Designing a minibinder for a DUF721 protein

How can a small protein cover greasy helical side chains while also satisfying the charges and exposed backbone beside them? That is the problem posed by this site on a DUF721 domain-containing protein from Candidatus Falkowbacteria. All structures and outcomes here are a model's predictions, plausible but untested by experiment.

Target sequence: MFTPIKNILISNVKSSGFSRQVDAAQAIEFFDKVIVEIFGSNVREKAKALYFKNQSLTIACLSSVFIQEMYLRRSKIIREINKKLGGEVVKSLKFRI

Starting binder, 63 residues in three helices: DEANLSPEDREIFLNQEFVRLFLRLLNAVQSGAPEEIIRENSRRFERFIREHPEIVAKVLAQQ

A model of the two together, with the target as the first chain:
Amino acid sequence: MFTPIKNILISNVKSSGFSRQVDAAQAIEFFDKVIVEIFGSNVREKAKALYFKNQSLTIACLSSVFIQEMYLRRSKIIREINKKLGGEVVKSLKFRI
Amino acid sequence: DEANLSPEDREIFLNQEFVRLFLRLLNAVQSGAPEEIIRENSRRFERFIREHPEIVAKVLAQQ
């Protein structure tokens, strides 16, 4: 079962317009890297990107105090993610607990 | 953690988690990562397929 699924996905990556799903997945991955670069590795326990919808990345945070810290730096976070993506993919961050 | 998401947002979360797991596995194989890393990523990918077969079917059908 798993081997045929891997083969189907590999084929789709090469031959289809999978790029929006890839951009969304990469935005989530790059968010996690970017916040470690800005805040240090302990941030992994405090915030995590959940999903990307309507040009907005939704982020789960442990506390409202940490939401404020992230919000203050939101423009830098967005800029660094988009730099890694090579385009203006993420336009905003949404925070939730 | 997909807790407390609306059904629509949970589906988006799970679709994107599936693609993330696939890309992590693909990148590990293509970069020649240590075999332990490839096996760990493969286990996570396969576990997701077992736990969310309806998500997997939907993502594959969208292609």

Each variant is compared with the parent sequence, the best design so far. Edits always refer to the binder.

What does Q16V/V56Q do to complex formation? Binder Q16, in helix 1, contacts target A24, I28 and Y51 and hydrogen-bonds to the F52 backbone; V56, in helix 3, touches target I5. Complex formation is predicted to be strongly disfavoured. No reliable pose emerges. Valine's side chain cannot hydrogen-bond and glutamine is a polar partner for isoleucine, so either edit could be responsible.

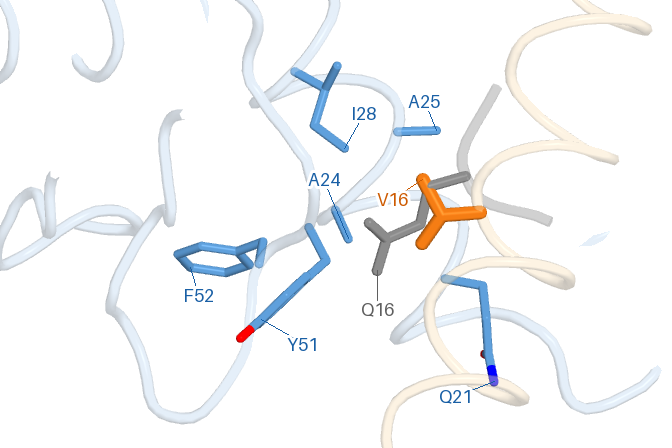
Q16V near target I28, Y51 and F52, with the old side chain gray, the new one orange and target residues blue. Only one of the repeated predictions is pictured each time, with dashes for its possible hydrogen bonds; the text follows the consensus of the predictions, so the two can differ.

Could D9L/I49L boost binding? D9, in helix 1, hydrogen-bonds to target Y51 and forms a salt bridge with K53; I49, in helix 2, touches target I5. No, predicted binding falls sharply. The model cannot place the binder confidently. Losing aspartate's polar bonds is a plausible cause, though neither edit is isolated.

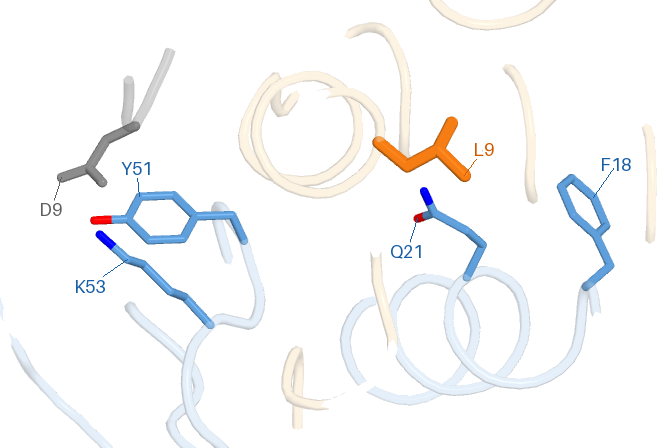
D9L overlaid on the parent pose, near target Y51 and K53.

Up, down or flat: how does D1L/R50D affect binding? Neither the terminal D1 nor R50, in helix 2, steadily touches the target. Down, the model predicts. L1 reaches target A60 and D50 has no lasting partner, so the contacts leave the decline unexplained.

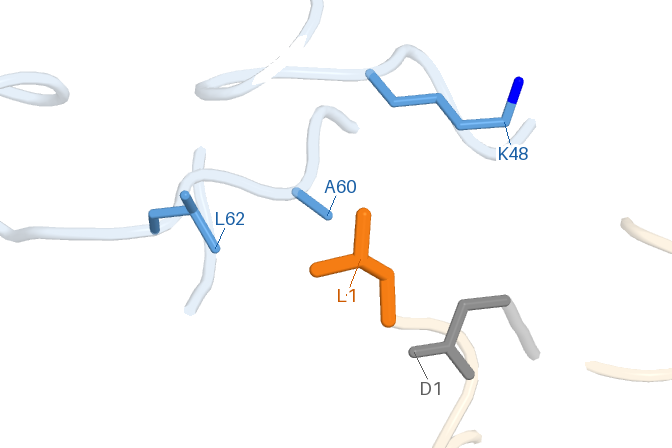
D1L near target K48, A60 and L62.

How does complex formation respond to S42A, at a helix 2 serine that grazes target K6? It is predicted to be disfavoured. Alanine makes no steady contact, and packing elsewhere on target L9, I10 and I28 thins. A polar group may suit the neighbouring lysine better.

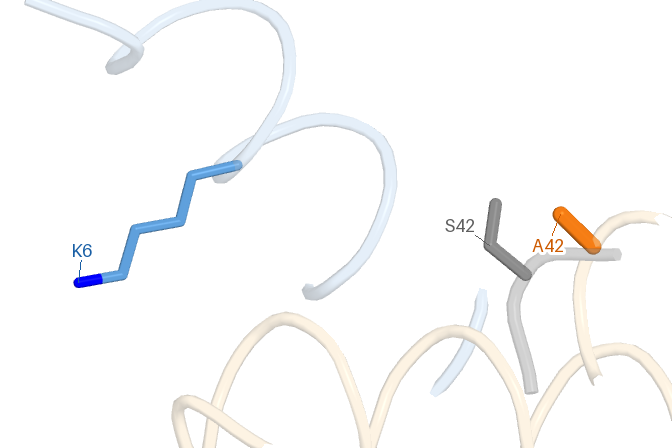
S42A beside target K6.

Could V56F, enlarging the valine against target I5, strengthen binding? No, weaker binding is expected. Phenylalanine still touches I5, but binder I49 and L60 lose that contact, and L60 also leaves target L9. The ring may crowd out its neighbours.

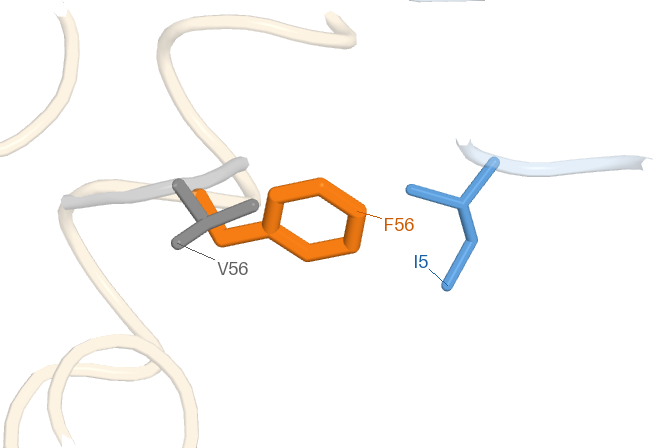
V56F beside target I5.

Does binding go up, down or stay flat with L60Y, at a helix 3 leucine resting on target I5, I8 and L9? Down, by prediction. Tyrosine keeps only I8, while binder F45, I49 and Q62 also lose contacts. Leucine probably fits this nonpolar patch better than a long, hydroxyl-tipped ring.

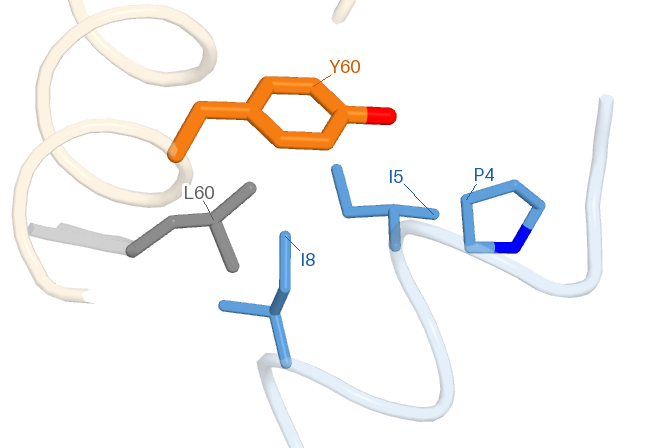
L60Y near target P4, I5 and I8, with the old binder overlaid on the new pose.

What does V56Y, another replacement for the valine on target I5, mean for complex formation? It is predicted to be disfavoured. Tyrosine keeps I5, but binder F22 loses target I10, L60 loses target L9, and Q62 loses its hydrogen bond to target Q21. Both aromatic variants suggest that room here is limited.

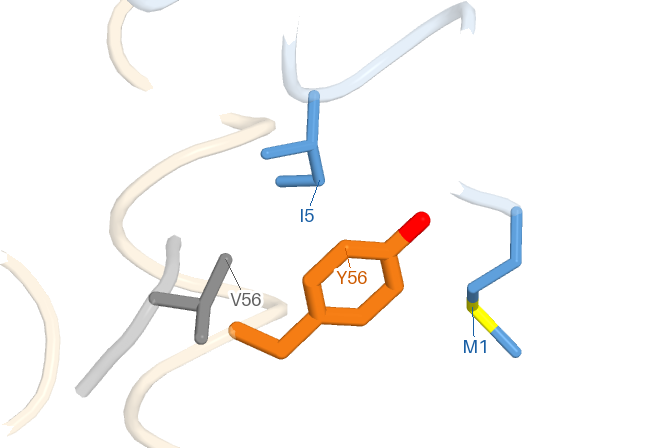
V56Y near target M1 and I5.

Could L5I/F18R improve affinity? Binder L5, in the opening loop, lies against target Y51, and binder F18, in helix 1, against target L9. No, predicted affinity drops. The pose shifts, with the isoleucine only brushing target L50 and R96 and the arginine finding no steady partner. Either lost hydrophobic contact could matter.

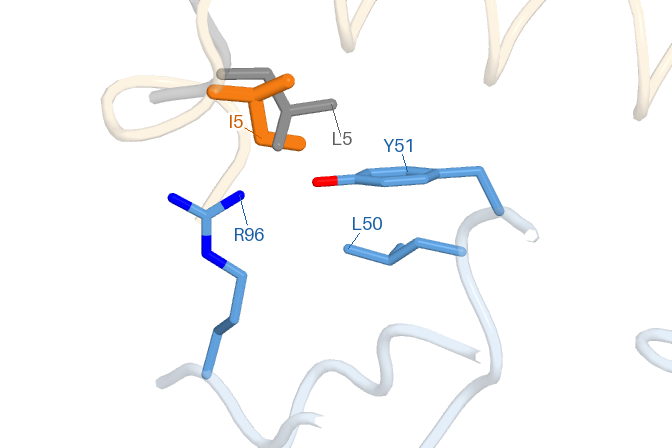
L5I near target L50, Y51 and R96.

Up, down or flat for F45L, at a helix 2 ring covering target K6 and L9? Roughly flat, in the model, so the parent sequence stays. Leucine makes no steady contact and binder L60 leaves target I5, while Q63 gains a hydrogen bond to target S15. The ring may be dispensable, or the new bond may compensate.

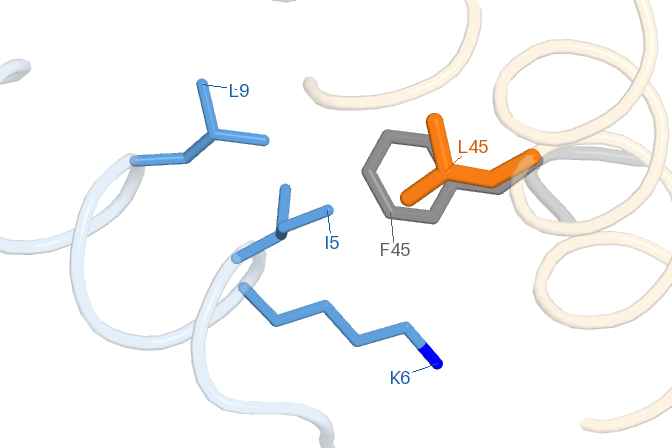
F45L near target I5, K6 and L9.

What happens to complex formation with F22P, where helix 1 meets target L9 and I10? It is predicted to be disfavoured. Proline only skims target I10 and V13, and surrounding contacts rearrange. It removes both a broad hydrophobic surface and a backbone hydrogen-bond donor, probably harming the packing and the helix.

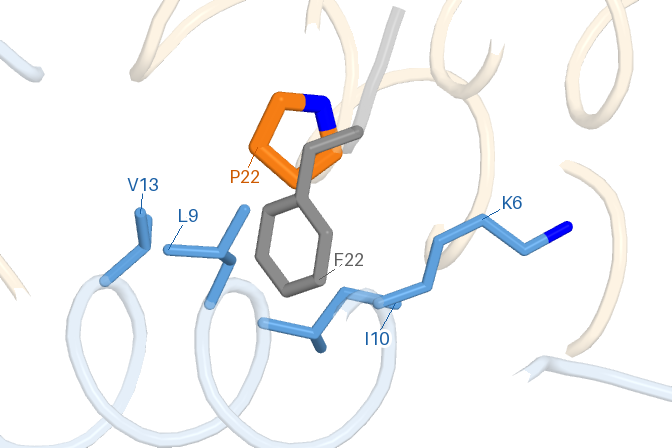
F22P near target L9, I10 and V13.

Could S42D, at the serine just within reach of target K6, boost binding? Yes, stronger binding is predicted, and S42D joins the parent sequence. Aspartate forms a salt bridge with K6, and binder V59 gains contact with target F18. Set beside the alanine result, this suggests that the position rewards a partner for lysine's positive charge.

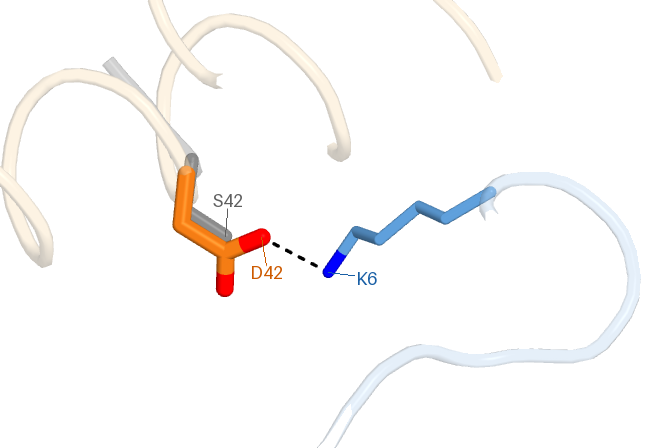
S42D beside target K6.

Is binding up, down or flat after N4G, at a loop asparagine now lightly touching target R96? About flat, by prediction, and the edit is not kept. Glycine touches R96 just as lightly, so the asparagine side chain probably adds little.

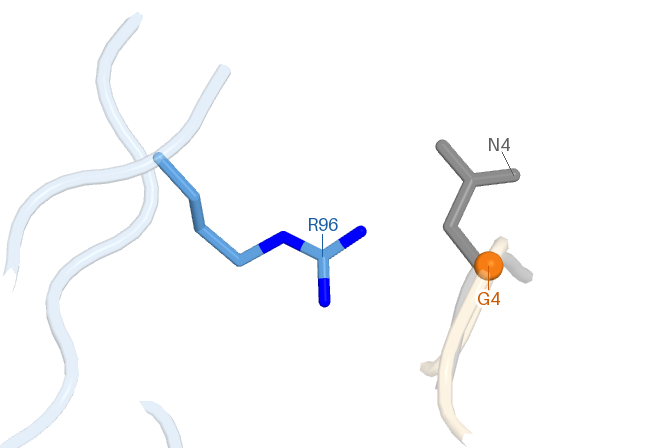
N4G beside target R96.

How does Q63I, at the terminal glutamine lying on target N12 and F18, affect complex formation? It is predicted to be favoured, and Q63I is carried forward. Isoleucine keeps both partners and probably suits the aromatic ring better than an amide does. Among other shifts, binder F22 gains target F18 as V59 loses it, and V19 reaches target V22.

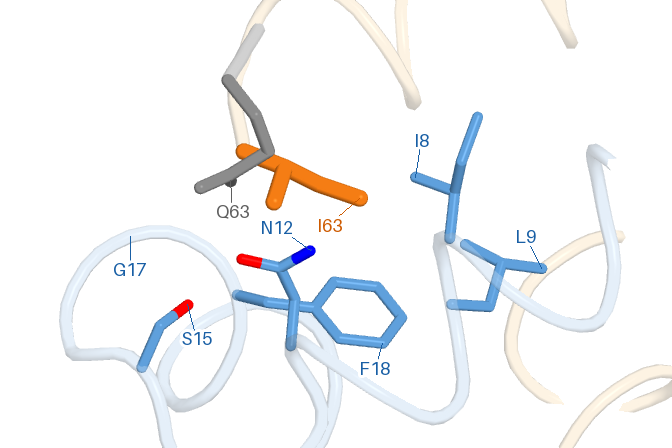
Q63I near target N12 and F18.

Could F22D/I49F tighten binding? Binder F22 now covers target L9, I10 and F18, and I49 touches target I5. No, much weaker binding is expected. Aspartate trades those partners for target V13, F49 keeps I5, and binder I63 loses target F18. A charge in this greasy patch is the likely problem, although the bulkier F49 may contribute.

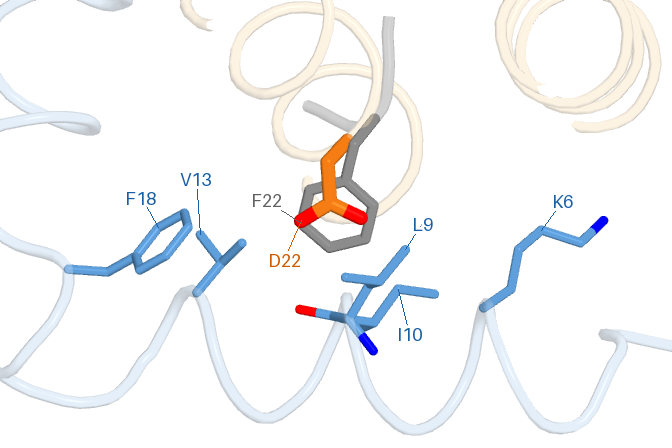
F22D near target L9, I10, V13 and F18.

Up, down or flat: where does D1S/L26Y take binding? D1 has no steady partner, and L26, in helix 1, grazes target I10 and V13. Up, the model predicts, and both edits are kept. Tyrosine settles onto I10 and V13, serine brushes target L50, A60, R96 and I97, and binder E2 gains a salt bridge with target K48. The ring may fill spare space, but the altered terminus could also help.

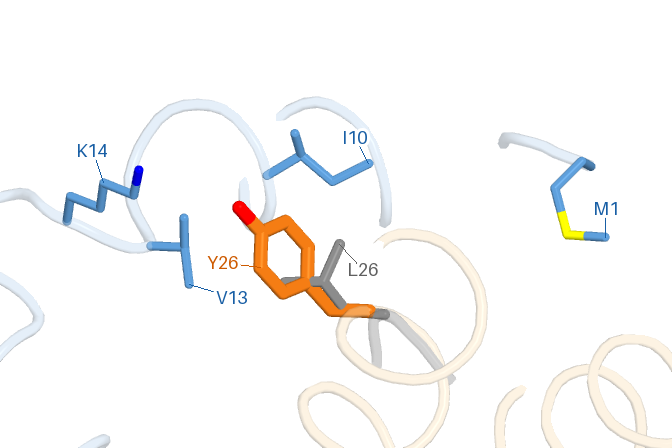
L26Y near target I10, V13 and K14.

What does V19L do to complex formation, given that this helix 1 valine contacts target F18, Q21 and A25? It is predicted to be disfavoured. Leucine loses A25, binder V56 leaves target I5, and salt bridges to target K48 and D32 disappear. The longer side chain may nudge the binder out of position.

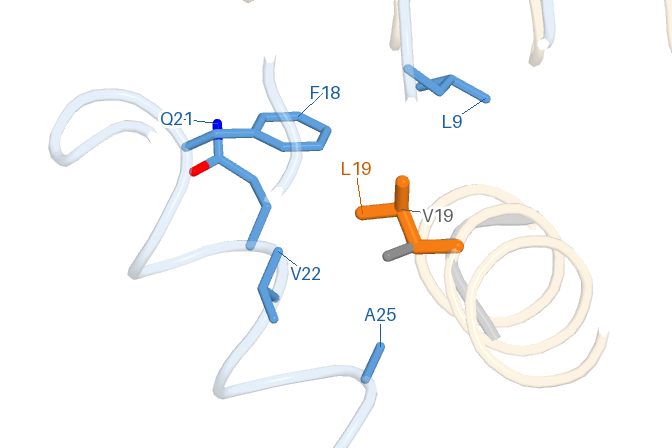
V19L near target F18, Q21 and A25.

The best design carries D1S/L26Y/S42D/Q63I. It has a confidently modelled interface and is predicted to bind far better than the start.

Final sequence: SEANLSPEDREIFLNQEFVRLFLRLYNAVQSGAPEEIIRENDRRFERFIREHPEIVAKVLAQI

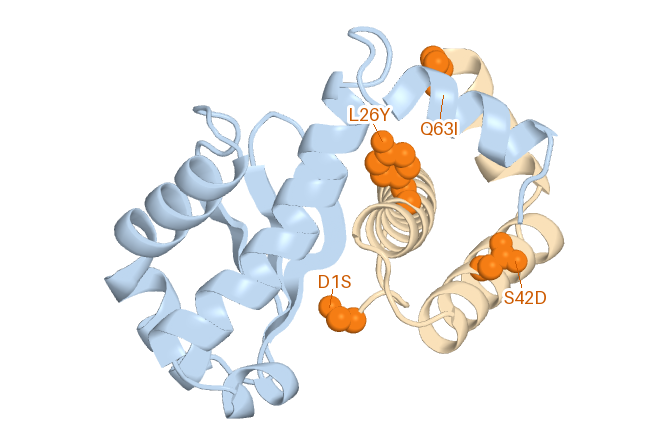
The final complex, with the target pale blue, the binder pale orange and the changed side chains as orange spheres.

What, then, does this target want? The predictions favour a hydrophobic face made of binder F18, F22, Y26, I49, V56, L60 and I63, covering the target's stretch from I5 to F18. Size appears to matter: rings suit binder positions 22 and 26, though Y26 is only seen alongside D1S, while valine fares best of those tried at 19 and 56, and leucine at 60.

Around that face, the favoured design supplies polar partners. Binder Q16 bonds to the target F52 backbone, D9 meets target Y51 and K53, D42 and E46 pair with target K6, and R20 and R24 pair with target E29. The predictions argue against proline or charge at binder position 22, alanine at 42 and extra bulk at 19, 56 or 60. On the less direct evidence of paired edits, they also discourage replacing D9 or Q16 with nonpolar side chains.